# Side-chain changes in a minibinder against D-alanyl-D-alanine dipeptidase

The target is D-alanyl-D-alanine dipeptidase from Burkholderiales: MTTPTHPLVSISAATHGVLLELAYATANNVAGQIIYARALCLLHRDAEVCLRRAVALAAQSGCRLKIFDAFRPQEAQLILWQTAPDRAYVADPQLGSNHTRGTALDLTLVDSTGAELDMGSGFDEMSQLSHHFNTAVSAQAQANRQLLLSIMEGAGFVHIAHEWWHYALPHPQRYPLLSSEALGPLNPMCSAH

The starting binder has 63 residues: SWLEELYKDEREVVREDREDVRKKLREGGGELSDADRAFLNLMERYMNKTLAYIERLLEEEAQ

Co-folded model of the target and the binder:
Amino acid sequence: MTTPTHPLVSISAATHGVLLELAYATANNVAGQIIYARALCLLHRDAEVCLRRAVALAAQSGCRLKIFDAFRPQEAQLILWQTAPDRAYVADPQLGSNHTRGTALDLTLVDSTGAELDMGSGFDEMSQLSHHFNTAVSAQAQANRQLLLSIMEGAGFVHIAHEWWHYALPHPQRYPLLSSEALGPLNPMCSAH
Amino acid sequence: SWLEELYKDEREVVREDREDVRKKLREGGGELSDADRAFLNLMERYMNKTLAYIERLLEEEAQ
């Protein structure tokens, strides 16, 4: 007996109080092309629980979350892997990305006006300036990265050293790569009918 | 394993970035305000916790 339940849930401003600026649904990204046919923000249900905590914690500091990416199908991961300037910083699609497990998101903080806090480097900027604890960025950017860290880890996510914007659930072994075939209408690579 | 290699890479990045913070603390002298020093100490404490977490992950993968 098979009960195919897809673990991804939809994330939106109306349902979660986040801002969305899905970089791969526009041409303004490291690949220079539109990758997602639809601007869908999806997370594994366990990560969605943690995101709701993060939203509440951000509000306590007068901030909101802006999400640049979340669930990323393997097809999109392959495009990024093939176009990245340094493949050491992009996970091989066959080995997997926490984005393809549905457990990771890329995000920043915005103030009450919706303006992004200065983080010292851009989303997807592949350099030492984007290391979470980099000290060459301004003191304000260091403080803003620390604020994001406090919010997201207080909510149950863990950071990675290479990318100040990236957070994921701990213990990636617990979360298999999600197949594009199982997504049906939730597949961001497919046009809506 | 691929997780082992990933965690080893992360450990090295954190160790290198922690050394940069330690250097600023050692060499900053009077140029560091009390607030700057407190923030650098907070960053170092967080990196120490991060390294401890990475060491636990590496132990799990070595089983």

The binder's first helix lies against target loops bearing His131, Thr135 and Ile160 to His162. Its second covers loop residue Phe133 and the target helix around Gln146. Below, residues numbered above 63 always belong to the target, and the rest to the binder. Binding has not been measured; all structures and outcomes here are computed predictions.

## D17S+F39V

Binder Asp17 hydrogen-bonds to target His131, while Phe39 rests against Gln142, Ala143 and Gln146. The pair of changes brings a large predicted gain, making this candidate the current lead. Ser17 touches Phe133, Val39 keeps Gln142 and Ala143, and Asp9 gains a hydrogen bond to His162. The smaller valine may seat better against the target helix, though this comparison cannot separate the two changes.

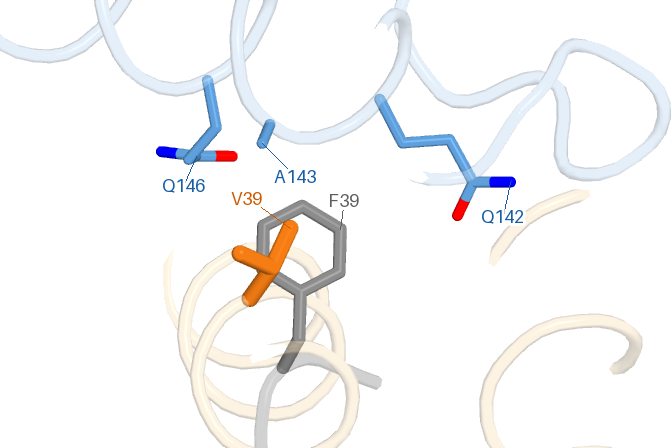
F39V beside Gln142, Ala143 and Gln146, with the old side chain gray, the new one orange and target residues blue. Only one of the repeated predictions is pictured each time, with dashes for its possible hydrogen bonds; a bond that most other predictions lack is treated as absent in the text.

## E10Y+V13M+S17Y+D20Q

Binder Glu10 hydrogen-bonds to His162 and the Ala161 backbone. Val13 contacts both residues and His131, Ser17 meets Phe133, and Asp20 grazes Thr135. Predicted affinity decreases sharply. No reliable binding arrangement emerges, perhaps because larger side chains crowd the loops and glutamate's bonds are removed.

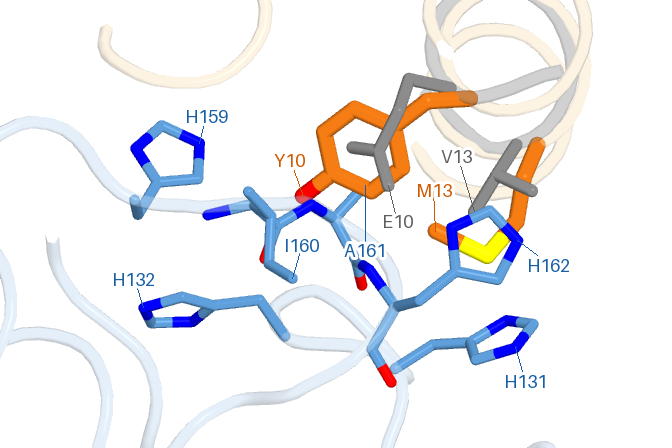
E10Y and V13M overlaid on the earlier pose, near target His131, Ala161 and His162.

## V21A+L40I+Y46F+E61Y

Binder Tyr46 lies against Phe133, Gln146, Leu149 and Glu153. Val21 and Leu40 brush Thr135 and Gln142 respectively, and Glu61 has no steady partner. The candidate is expected to reduce affinity. Phe46 loses Glu153, the other new residues make only glancing contacts, and Asp9 loses its bond to His162. Position 46 may benefit from a polar tip.

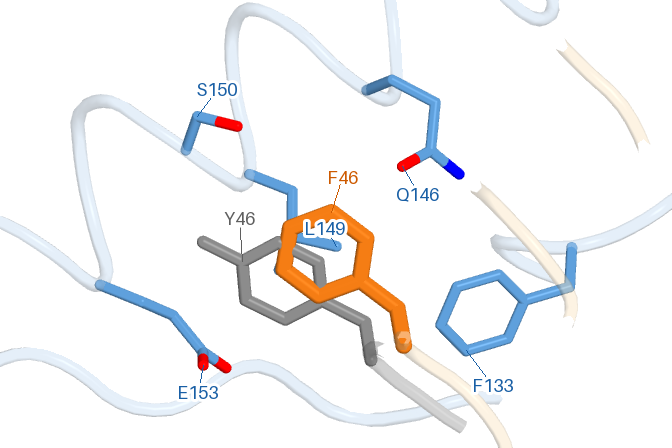
Y46F among target Phe133, Gln146, Leu149 and Glu153.

## E10R+K24H+V39L+Y46W

In the current lead, Glu10 bonds to Ala161 and His162, Lys24 touches Thr135, and Val39 and Tyr46 face the target helix. The result is a large predicted loss. The binder cannot be placed with confidence; charge reversal at 10 and added bulk at 39 and 46 are all plausible causes.

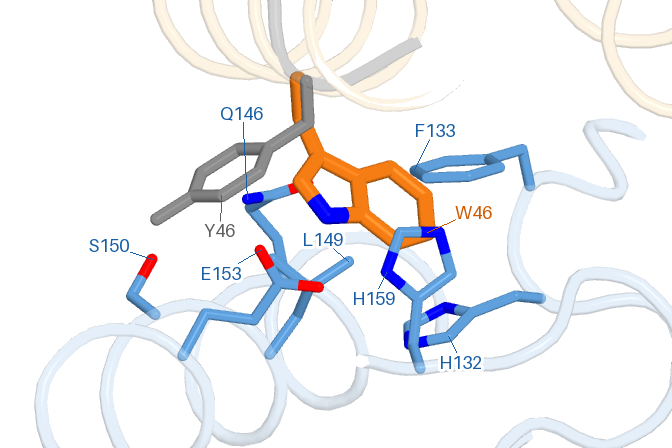
Y46W overlaid on the earlier pose, near target Phe133, Gln146 and Leu149.

## W2Y

Binder Trp2, at the start of the first helix, leans on target Leu95. The change is predicted to be harmless but offers no advantage, so it is not kept. Tyr2 also meets Leu95, suggesting that either aromatic ring serves.

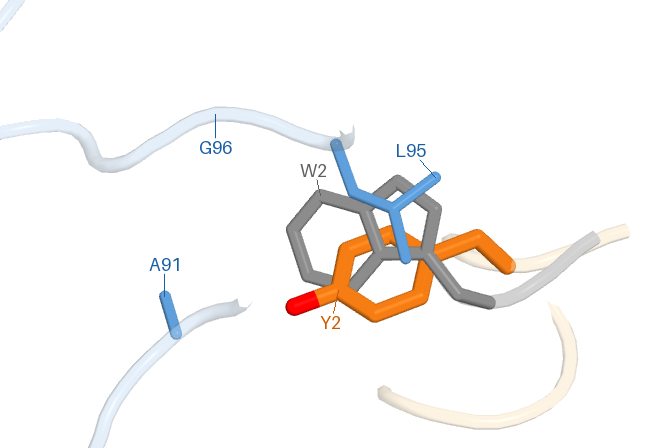
W2Y beside target Ala91, Leu95 and Gly96.

## E10L+V21A+L40N+L42H

Besides Glu10 with its hydrogen bonds, this candidate replaces Leu42, which contacts Gln146, and the lightly engaged Val21 and Leu40. It is predicted to be very harmful. No dependable complex results. Leucine cannot supply glutamate's side-chain bonds, although the other changes may contribute.

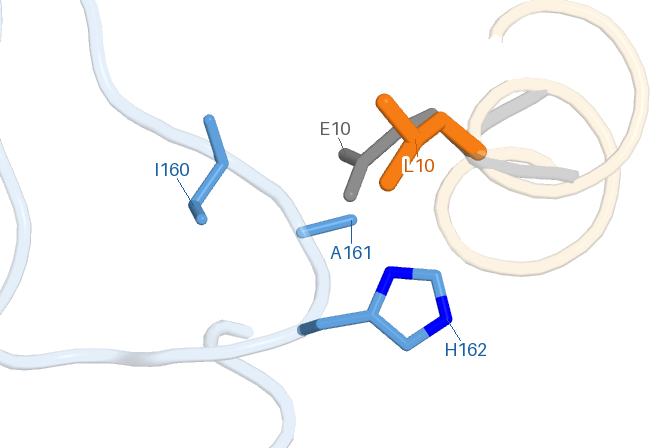
E10L overlaid on the earlier pose, beside target Ile160, Ala161 and His162.

## S17G

Binder Ser17 sits within the first helix, against Phe133. With this single change, predicted affinity decreases greatly. Gly17 makes no steady contact, and Thr50 loses a hydrogen bond to His159. Glycine probably both leaves a gap and weakens the helix through its flexibility.

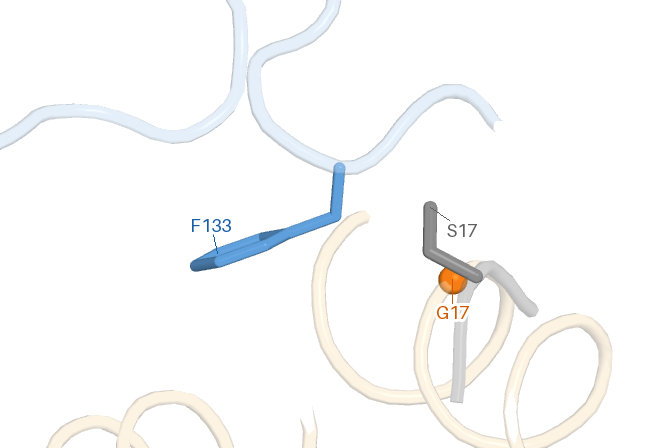
S17G beside target Phe133.

## W2Y+S17H+Y46Q+M47A

Binder Trp2 touches Leu95, while Ser17, Tyr46 and Met47 all surround Phe133. A large predicted loss follows. The binder's placement becomes uncertain, possibly because three partners of one target ring are altered together.

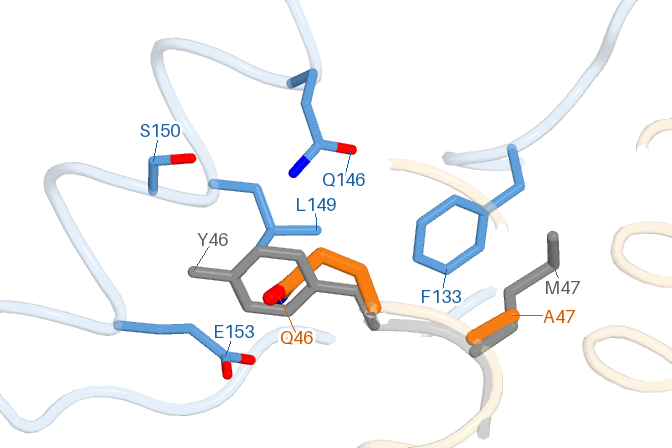
Y46Q and M47A overlaid on the earlier pose, near target Phe133, Gln146 and Leu149.

## Y46R

Binder Tyr46 spans Phe133 and the helical residues Gln146, Leu149 and Glu153. Arginine is expected to enhance affinity, and the candidate becomes the current lead. Arg46 retains Phe133 and Leu149 while hydrogen-bonding to Ser150 and to the side chain and backbone of Gln146. Its hydrocarbon stem apparently replaces the ring's packing, while its guanidinium group satisfies nearby oxygen atoms.

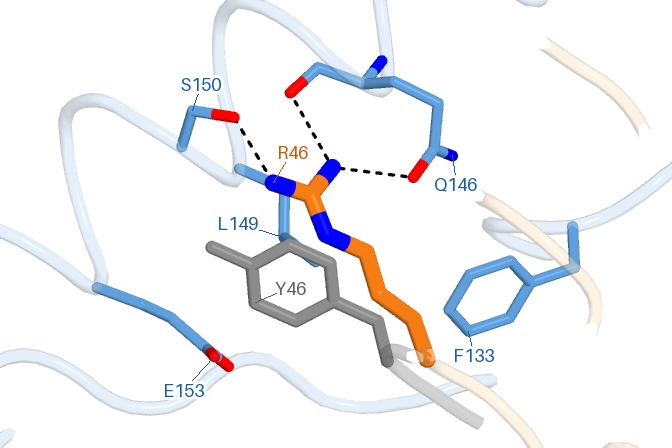
Y46R among target Phe133, Gln146, Leu149 and Ser150.

## W2F+E10Q+V21L+M43N

Binder Trp2 meets Leu95, Glu10 bonds to Ala161 and His162, Val21 touches Thr135, and Met43 lies among Phe133, Gln142 and Gln146. These changes are expected to reduce affinity severely. No trustworthy pose is available to explain why, but losing the charge at 10 or the nonpolar packing at 43 could matter.

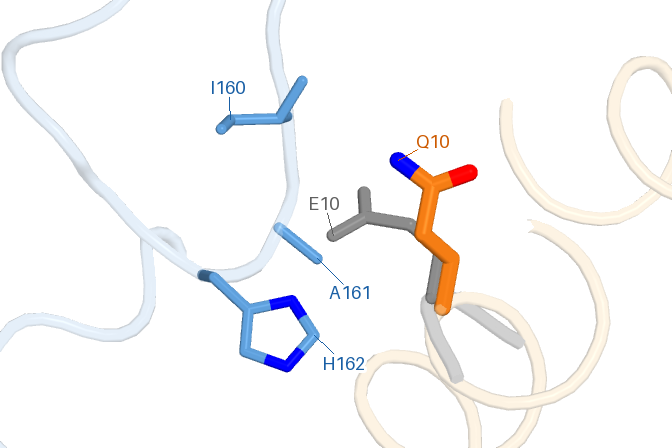
E10Q overlaid on the earlier pose, beside target Ile160, Ala161 and His162.

## W2Y+S17D+M47A+Y53R

Binder Trp2 contacts Leu95, Ser17 and Met47 contact Phe133, and Tyr53 lacks a steady partner. The combination is predicted to be helpful, and all four changes pass into the current lead.

Asp17 hydrogen-bonds to His131 while touching Phe133, and Arg53 bonds to the His159 backbone. Ala47 still reaches Phe133, and Tyr2 only brushes Asp92. Thr50 regains its bond to His159, though Glu10 loses its bond to His162. The new polar contacts may explain the gain, but no single change can be credited.

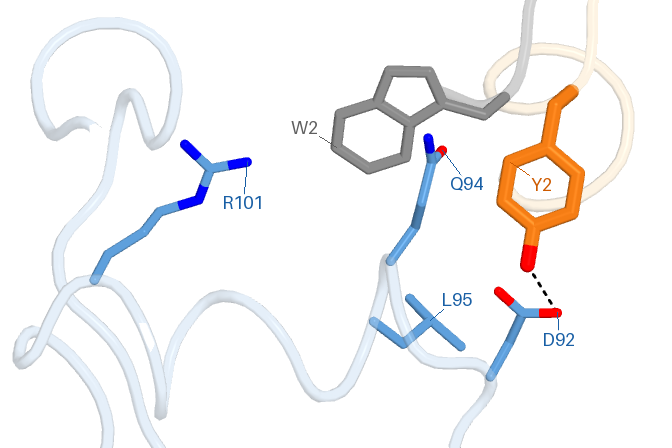
W2Y near target Asp92, Gln94, Leu95 and Arg101.

## Y2W+V14E

Binder Tyr2 grazes Asp92, and Val14 lightly touches Phe133 and Ala161. Predicted affinity decreases. Trp2 now meets Pro172 and Gln173, and Glu14 contacts Phe133 and bonds to His159. However, Asp17 loses Phe133 and Thr50 loses its His159 bond, so the new contacts may come at the expense of better ones.

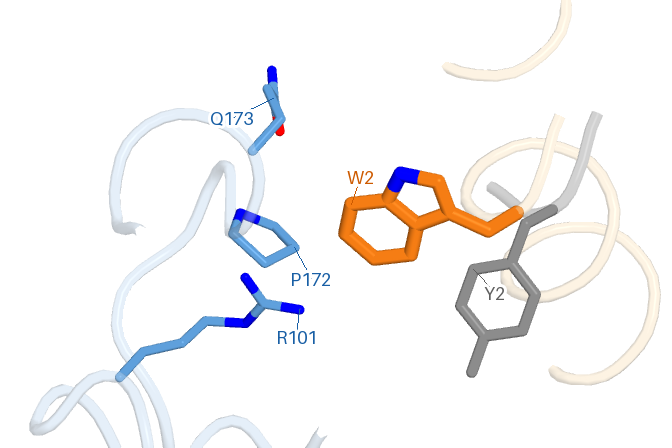
Y2W near target Arg101, Pro172 and Gln173, with the old binder overlaid on the new pose.

## D17Y+V21L+M43V+A47F

Binder Asp17 bonds to His131 and joins Met43 and Ala47 around Phe133, while Val21 rests on Thr135. The predicted loss is large. No clear pose emerges. Two added rings may crowd Phe133, and valine lacks methionine's reach.

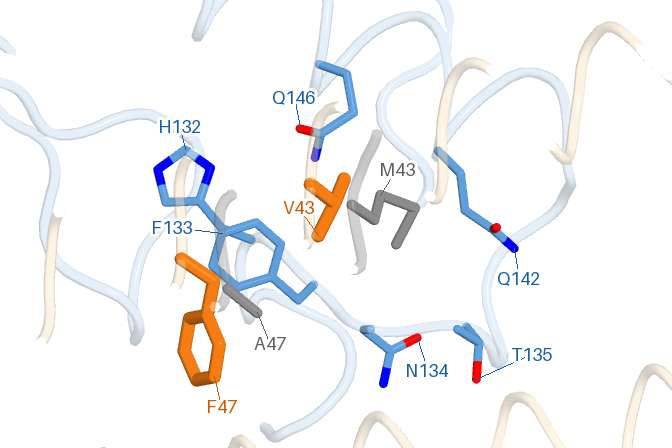
M43V and A47F overlaid on the earlier pose, near target Phe133, Gln142 and Gln146.

## D17M+V39K

Binder Asp17 engages His131 and Phe133, and Val39 sits on Gln142 and Ala143. This pair is predicted to be very harmful. The binding geometry is unresolved, but both replacements are long and may fit poorly where short side chains served.

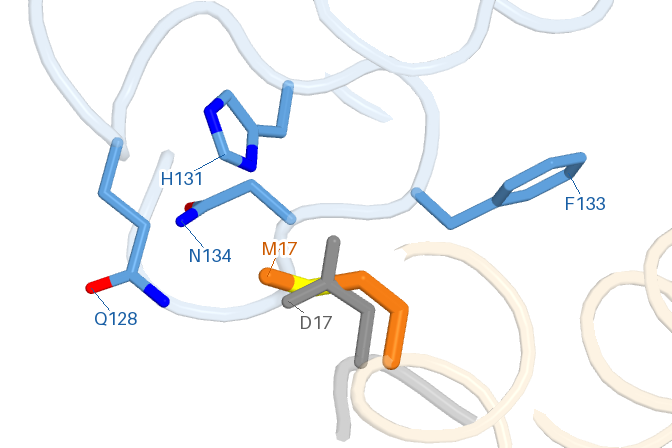
D17M near target Gln128, His131, Phe133 and Asn134.

## L6M+E10M+M43A+R46H

Binder Leu6 has no steady contact, Glu10 bonds to the Ala161 backbone, Met43 covers Phe133, and Arg46 bonds to Gln146 and Ser150. Predicted affinity decreases steeply. Met6 remains unengaged and Ala43 scarcely reaches the target. Met10 touches Ile160 and His46 keeps Phe133 and Leu149, but neither hydrogen-bonds to the target. Lost bonds and thinner packing probably both contribute.

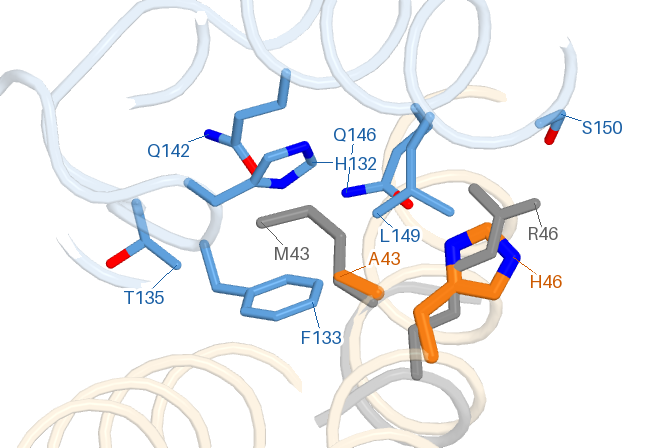
R46H and M43A near target Phe133, Gln142, Gln146 and Ser150.

## V39F

Binder Val39 contacts Gln142 and Ala143 on the target helix. Phenylalanine alone causes a large predicted loss. It adds contact with Gln146, but Val21 loses its packing against Thr135, as does Arg46 against Ser150. The ring may shift the binder out of its best fit, which suggests that F39V contributed to the first candidate's gain.

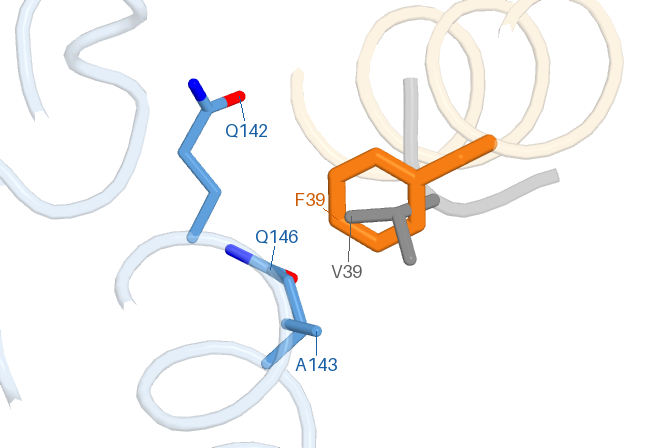
V39F beside target Gln142, Ala143 and Gln146.

## W2Y+F39V+Y46R+M47A+Y53R

The best design of the series carries these five net changes, with a large predicted gain over the start: SYLEELYKDEREVVREDREDVRKKLREGGGELSDADRAVLNLMERRANKTLARIERLLEEEAQ

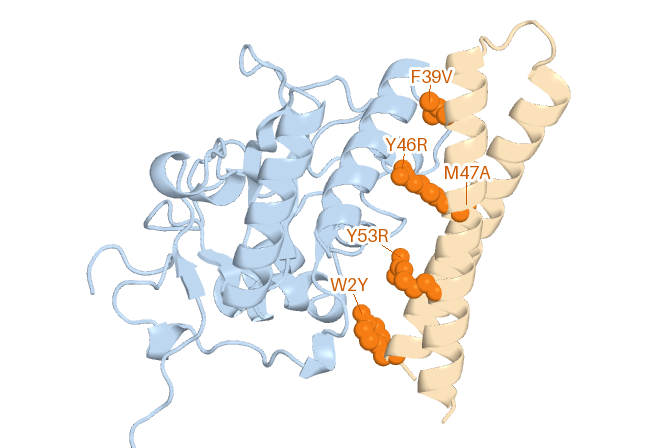
The final complex, with the target pale blue, the binder pale orange and side chains that differ from the start as orange spheres.

The predictions favor a binder that surrounds target Phe133 and hydrogen-bonds to the polar groups nearby. On the second helix, this means a compact valine at 39, a long nonpolar methionine at 43, and an arginine at 46 that both packs and bonds to the target helix. Alanine suffices at 47 in the final combination, where Thr50 and Arg53 hold His159.

On the first helix, they favor Asp9 and Glu10 facing His162 and Ala161, with a short polar residue, aspartate or serine, at 17. Val13 rests on His131 and His162, Val21 and Lys24 meet Thr135, and position 2 appears tolerant of tyrosine or tryptophan.

The clearest changes to avoid are glycine at 17 and phenylalanine at 39. Replacing Glu10 or Met43, or putting a bulky residue at 17, also accompanies large predicted losses, though always alongside other changes.